Changing an antibody Fv against a Flavobacterium DUF721 protein

The target was a DUF721 domain-containing protein from an unclassified Flavobacterium, possibly a single domain of it: MKRFNDDYSISDVMKEFIKTSNLEKGLNEVQVKELWGSLMGPTIANYTTQIDFHRNILYVALNSAVLKQELLLGKQKIIDLFNKELGKELVKDLIFR

The starting Fv, numbered sequentially along each chain, was: VH: EVHLQQSGPELVKPGASVKMSCKTSGYTFDRYELHWMKQSHGKSLEWIGGINPEFNIITYNQKFKVRATLTVGRSSSTAYMDLRSLTSEDSAVYYCVRLGNIVTKSKDVWGAGTTVTVSS VL: DIVLTQSPGSLTVSLGQRATISCRASESLDGGGYNYLHWYQQKPGQSPKLLIYRISNLAFGIPARFNGSGSGTDFALTINPVEADDVATYFCQQRHGDSMTFGGGTKLEIK

Every structure and reported effect comes from a model's prediction of the interface, and none was measured.

The first trial, heavy-chain p.Asn52Pro, left the antibody less likely to bind, by the model. Asn52 in CDR-H2 had hydrogen-bonded to the backbone of target Met40, and the variant could not be placed reliably. Proline has no hydrogen to donate and restricts its own backbone, either of which could have hurt. The starting design remained the template, the best design so far.

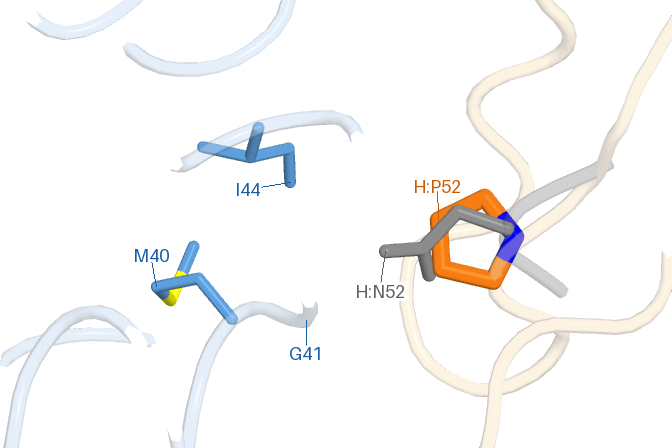
Heavy-chain p.Asn52Pro near target Met40, Gly41 and Ile44, with the old side chain gray, the new one orange and target residues blue. Here and below, any dashes link polar atoms that lie close in one sampled model; the description keeps to bonds found in a majority of the models.

With heavy-chain p.Glu54Arg, the predicted chance of binding hardly moved. Glu54 in CDR-H2 had lain against target Lys77, making a salt bridge and a backbone hydrogen bond. Arginine gave these up and only grazed target Ile10, Leu39 and Leu81. New CDR-H3 contacts with target Asp6, Val13 and Glu34 may have compensated. The change was not kept.

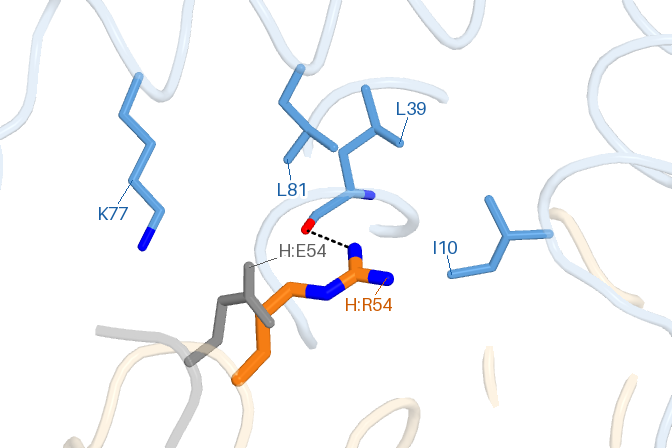
Heavy-chain p.Glu54Arg with target Ile10, Leu39, Lys77 and Leu81.

Heavy-chain p.Thr28Leu/p.Phe55Leu with light-chain p.Tyr34Phe was judged less likely to bind and was dropped. Thr28 had no steady target contact, but Phe55 had nestled among target Met40, Ile44, Leu71, Lys77 and Ile78. Light-chain Tyr34 had hydrogen-bonded to the backbone of target Lys33. A smaller side chain in that greasy patch or the missing hydroxyl could have been costly, but no dependable pose emerged to tell which.

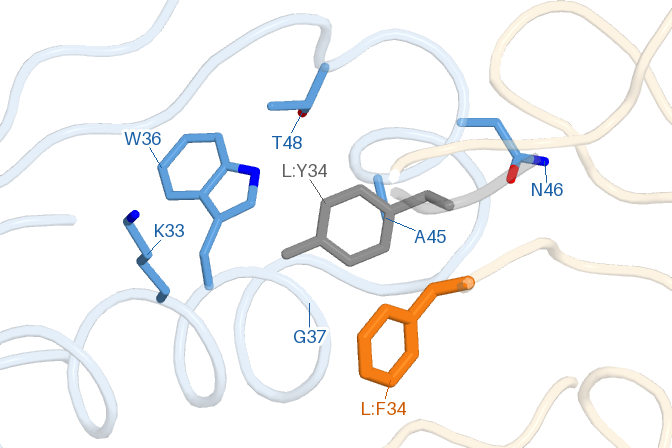
Light-chain p.Tyr34Phe, laid onto the template's pose, with target Lys33, Trp36, Gly37, Ala45, Asn46 and Thr48.

The model also rated heavy-chain p.Phe55Leu/p.Leu99Phe with light-chain p.Asp98His less likely to bind, so the template stood. Leu99 in CDR-H3 had rested on target Pro42, and Asp98 in CDR-L3 on target Tyr47. Again the placement was uncertain. Sharing p.Phe55Leu with the previous trial cast suspicion on losing that ring, though neither trial isolated it.

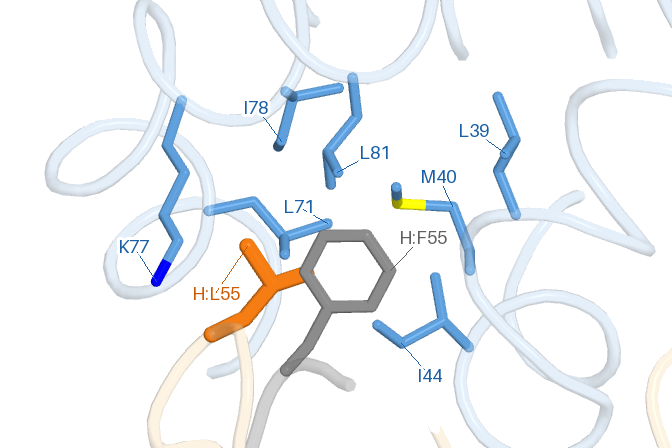
Heavy-chain p.Phe55Leu with target Met40, Ile44, Leu71, Lys77 and Ile78.

Heavy-chain p.Glu54Tyr made binding more likely in the model and became the template. Tyrosine lost the salt bridge but kept the backbone hydrogen bond to target Lys77, and it lay against both that lysine and target Leu81. Covering this extra nonpolar surface plausibly outweighed the lost charge pair, even though neighboring Phe55 slipped off target Leu71.

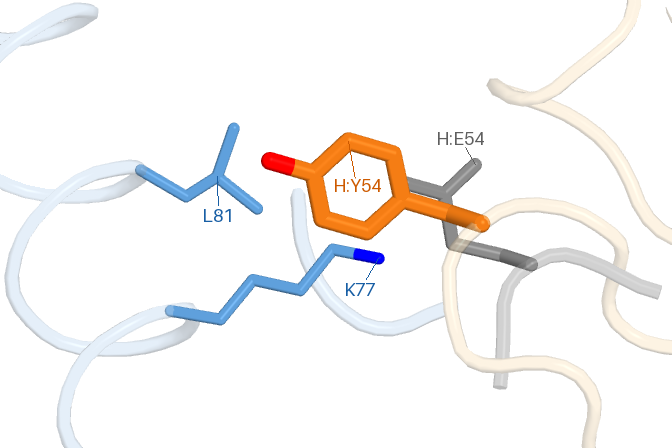
Heavy-chain p.Glu54Tyr with target Lys77 and Leu81.

After light-chain p.Arg95Trp, the antibody was predicted to be far more likely to bind. Arg95 in CDR-L3 had only brushed target Asn46, whereas tryptophan spread across target Pro42, Thr43 and Asn46. A broad, rigid ring probably suited this uncharged helical surface better than a flexible cation. Hydrogen bonds also appeared from the light-chain Gly97 backbone to target Asn46, and from heavy-chain Ser106 to the backbone of target Tyr8. This became the template.

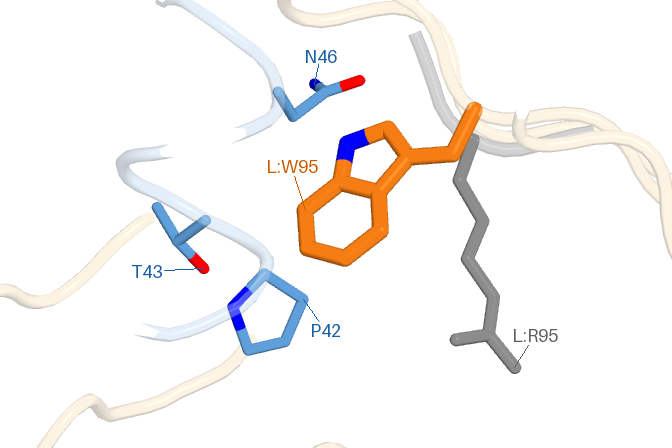
Light-chain p.Arg95Trp with target Pro42, Thr43 and Asn46.

Heavy-chain p.Glu33Tyr was far less likely to bind, by the model, and was discarded. Glu33 in CDR-H1 had sat against target Pro42 and Thr43, hydrogen-bonding to both the backbone and side chain of the threonine. The variant had no trustworthy pose. A carboxylate can accept both bonds in a small space, which a bulky phenol presumably could not.

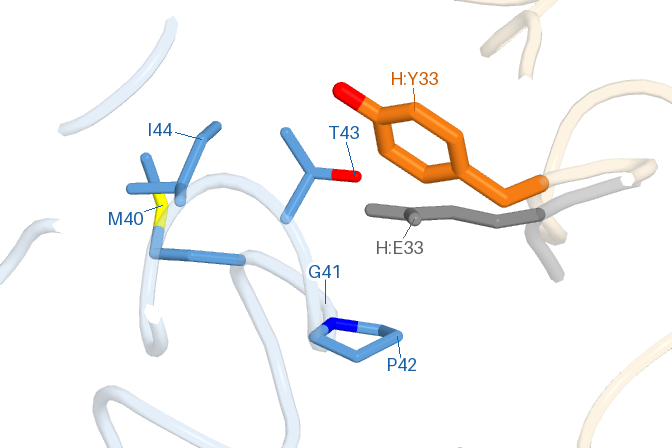
Heavy-chain p.Glu33Tyr, laid onto the template's pose, with target Met40 through Ile44.

Heavy-chain p.Arg31Lys left the predicted likelihood of binding about the same and was not adopted. Lysine preserved this CDR-H1 position's salt bridge to target Glu85 but lost arginine's contact with target Ile10. The light-chain Gly97 bond to target Asn46 also disappeared. Either cation seemed to serve.

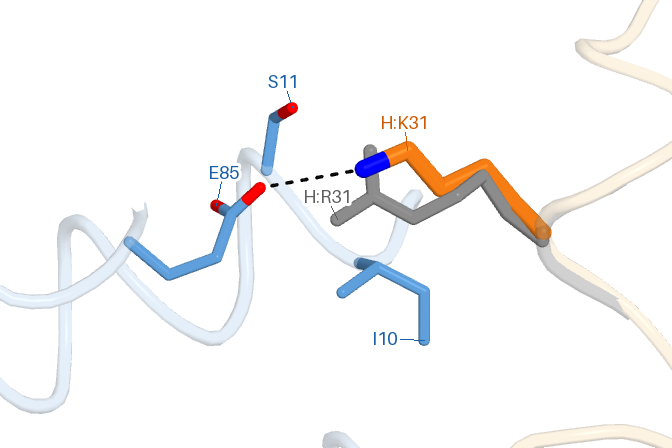
Heavy-chain p.Arg31Lys with target Ile10, Ser11 and Glu85.

For heavy-chain p.Glu33His/p.Phe55Glu/p.Ile57Glu, modelled binding became far less likely, and the template stayed. The changes removed the carboxylate that held target Thr43 and put charges where Phe55 had met target Met40, Ile44 and Ile78, and Ile57 had met target Leu67 and Glu70. Burying acids, or setting one beside another, is usually expensive. The model could not settle on a pose, and the blame could not be divided.

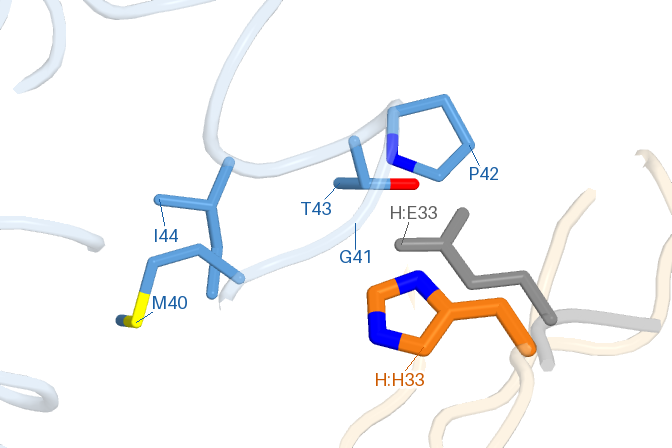
Heavy-chain p.Glu33His, laid onto the template's pose, with target Met40 through Ile44.

Heavy-chain p.Thr104His was about as likely to bind as the template, by the model, and was set aside. Both side chains at this CDR-H3 position touched target Val13. Hydrogen bonds elsewhere to target Asp7, Tyr8 and Asn46 vanished without evident cost, suggesting that they carried little weight.

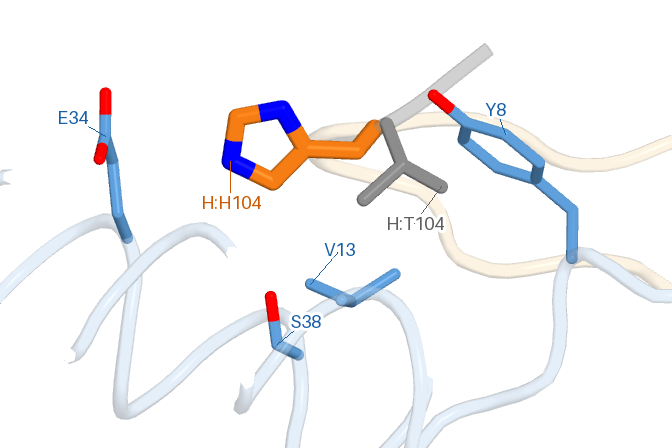
Heavy-chain p.Thr104His with target Tyr8, Val13, Glu34 and Ser38.

Heavy-chain p.Asn101Asp with light-chain p.Gly33Leu/p.Gly97Leu came out more likely to bind in the prediction and became the template. Asp101 kept a hydrogen bond to target Ser38 but lost the one to its backbone. Both leucines retained the glycines' backbone bonds, to target Lys33 and Asn46 respectively, while adding side-chain contact: Leu33 with target Lys33 and Thr48, and Leu97 with target Tyr47. Filling that space was a plausible benefit, though no change was isolated. The pose also shifted, bringing heavy-chain Val103 onto target Met14 and Phe17 and taking heavy-chain Leu99 off target Pro42.

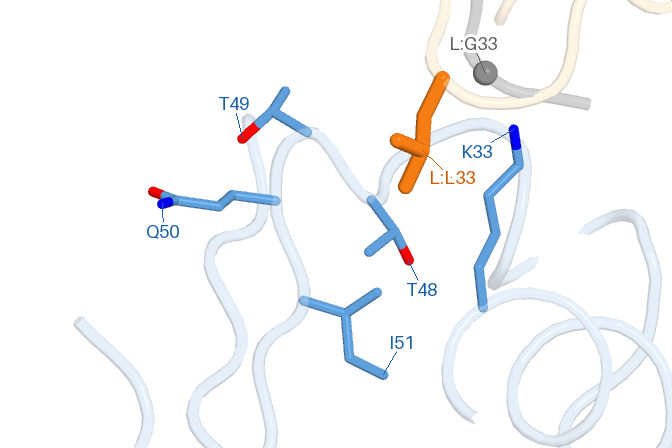
Light-chain p.Gly33Leu with target Lys33 and Thr48 through Ile51.

Light-chain p.Asp98Glu made no real difference to the predicted chance of binding and was not kept. Aspartate by now only skimmed target Tyr47, and the longer acid merely grazed target Asn46 and Tyr47, as would fit a position at the rim.

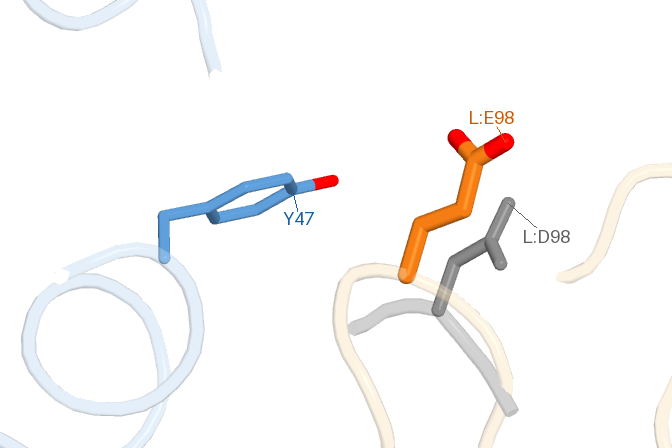
Light-chain p.Asp98Glu with target Tyr47.

Combining heavy-chain p.Asn52Ser/p.Ile57Val with light-chain p.Asp98Glu gave a design the model found less likely to bind, and it was dropped. Ser52 lost the hydrogen bond to the backbone of target Met40, while Val57 still reached target Ile44 and Leu67. The pose shifted, and CDR-H3 lost contact with target Ile10 and Phe17. Since p.Asp98Glu alone had been neutral, the heavy-chain changes were the likelier cause, particularly the shortened residue 52.

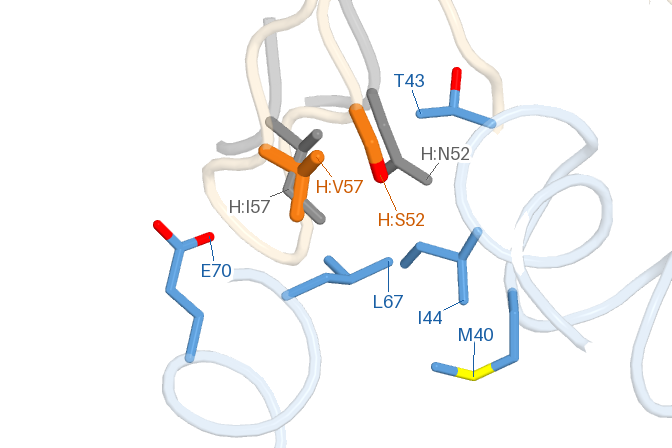
Heavy-chain p.Asn52Ser/p.Ile57Val with target Met40, Thr43, Ile44, Leu67 and Glu70.

Heavy-chain p.Asn52Ala/p.Asp101Tyr/p.Val103Ala was likewise less likely to bind, by the model, leaving the template in place. Ala52 made no steady contact, and Tyr101 traded the bond to target Ser38 for contact with target Ile10. Ala103 lost target Met14 and Phe17 and scarcely reached Glu34 and Ser38. Contacts gained in the shifted pose, including a salt bridge from heavy-chain Arg98 to target Asp7, apparently did not make up for these losses.

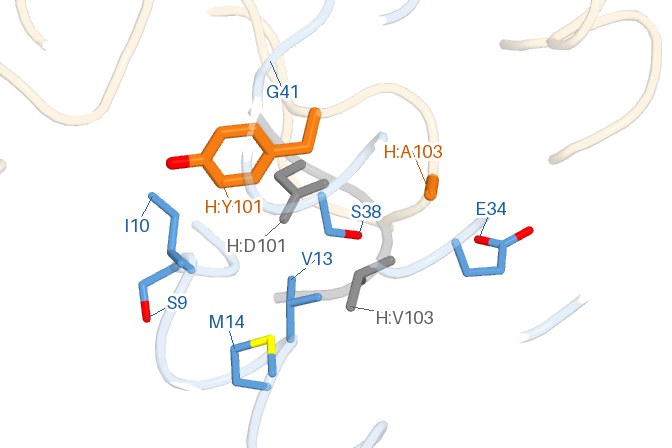
Heavy-chain p.Asp101Tyr/p.Val103Ala with target Ile10, Val13, Met14, Glu34 and Ser38.

Heavy-chain p.Thr28Asp/p.Tyr54Glu/p.Lys105Glu raised the modelled likelihood of binding and became the template. The restored Glu54 recovered its salt bridge to target Lys77 and, in this pose, also reached target Leu81 as tyrosine had. That might explain why reversing an earlier gain was tolerated. Neither Asp28 nor Glu105 held a steady contact, although Lys105 had brushed target Val13, and heavy-chain Val103 lost target Met14 and Phe17. All three changes added negative charge, but the contacts did not establish the source of the gain.

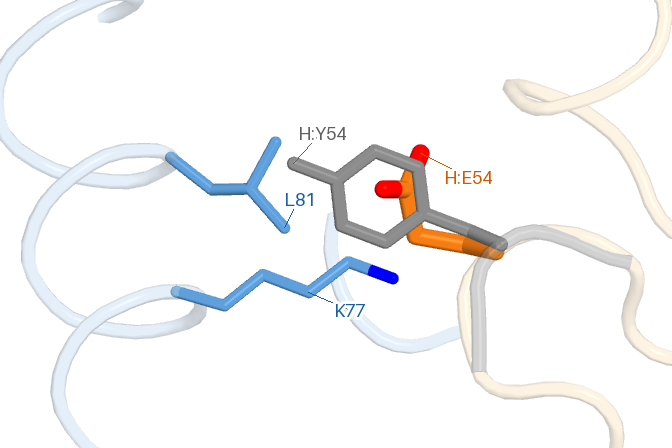
Heavy-chain p.Tyr54Glu with target Lys77 and Leu81, the old binder laid onto the new pose.

With heavy-chain p.Glu54Gln, the antibody was predicted to be neither more nor less likely to bind, and the template was retained. Glutamine replaced the salt bridge to target Lys77 with a hydrogen bond, keeping the backbone bond and the contact with target Lys77 and Leu81. As the arginine and tyrosine trials had suggested, a negative charge here appeared dispensable.

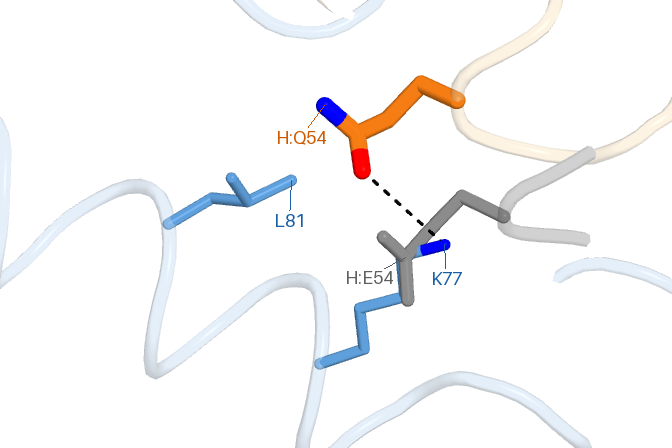
Heavy-chain p.Glu54Gln with target Lys77 and Leu81.

The best design carried heavy-chain p.Thr28Asp/p.Asn101Asp/p.Lys105Glu and light-chain p.Gly33Leu/p.Arg95Trp/p.Gly97Leu, with heavy-chain residue 54 back to glutamate. Its interface was confidently predicted, and by the model it was far more likely to bind than the start.

Its sequence was: VH: EVHLQQSGPELVKPGASVKMSCKTSGYDFDRYELHWMKQSHGKSLEWIGGINPEFNIITYNQKFKVRATLTVGRSSSTAYMDLRSLTSEDSAVYYCVRLGDIVTESKDVWGAGTTVTVSS VL: DIVLTQSPGSLTVSLGQRATISCRASESLDGGLYNYLHWYQQKPGQSPKLLIYRISNLAFGIPARFNGSGSGTDFALTINPVEADDVATYFCQQWHLDSMTFGGGTKLEIK

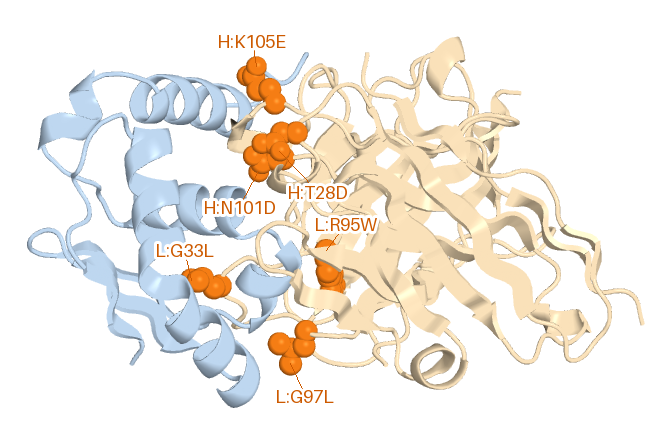
The whole final complex, with the target pale blue, the binder pale orange and side chains that differ from the start as orange spheres.

The predictions favored a binder that gripped the target from Met40 to Tyr47 with both chains. The clearest single gain was a large aromatic at light-chain 95, over target Pro42, Thr43 and Asn46. Heavy-chain Glu33 bonding to target Thr43 and heavy-chain Asn52 bonding to the target Met40 backbone were best left alone, since every variant replacing either fared worse.

On evidence from combined changes only, the model also favored hydrophobic heavy-chain Phe55 and Ile57 around target Ile44, and a small hydrogen-bonding residue at heavy-chain 101 for target Ser38. In the light chain it favored Tyr34 against the target Lys33 backbone, and leucines at 33 and 97 beside target Thr48 and Tyr47. Heavy-chain 54 was permissive, doing best when it covered target Lys77 and Leu81, while heavy-chain 31 and 104 and light-chain 98 tolerated the replacements tried. The predictions argued against rings at heavy-chain 33, proline or shorter side chains at heavy-chain 52, and shrinking or charging the hydrophobic CDR-H2 pair.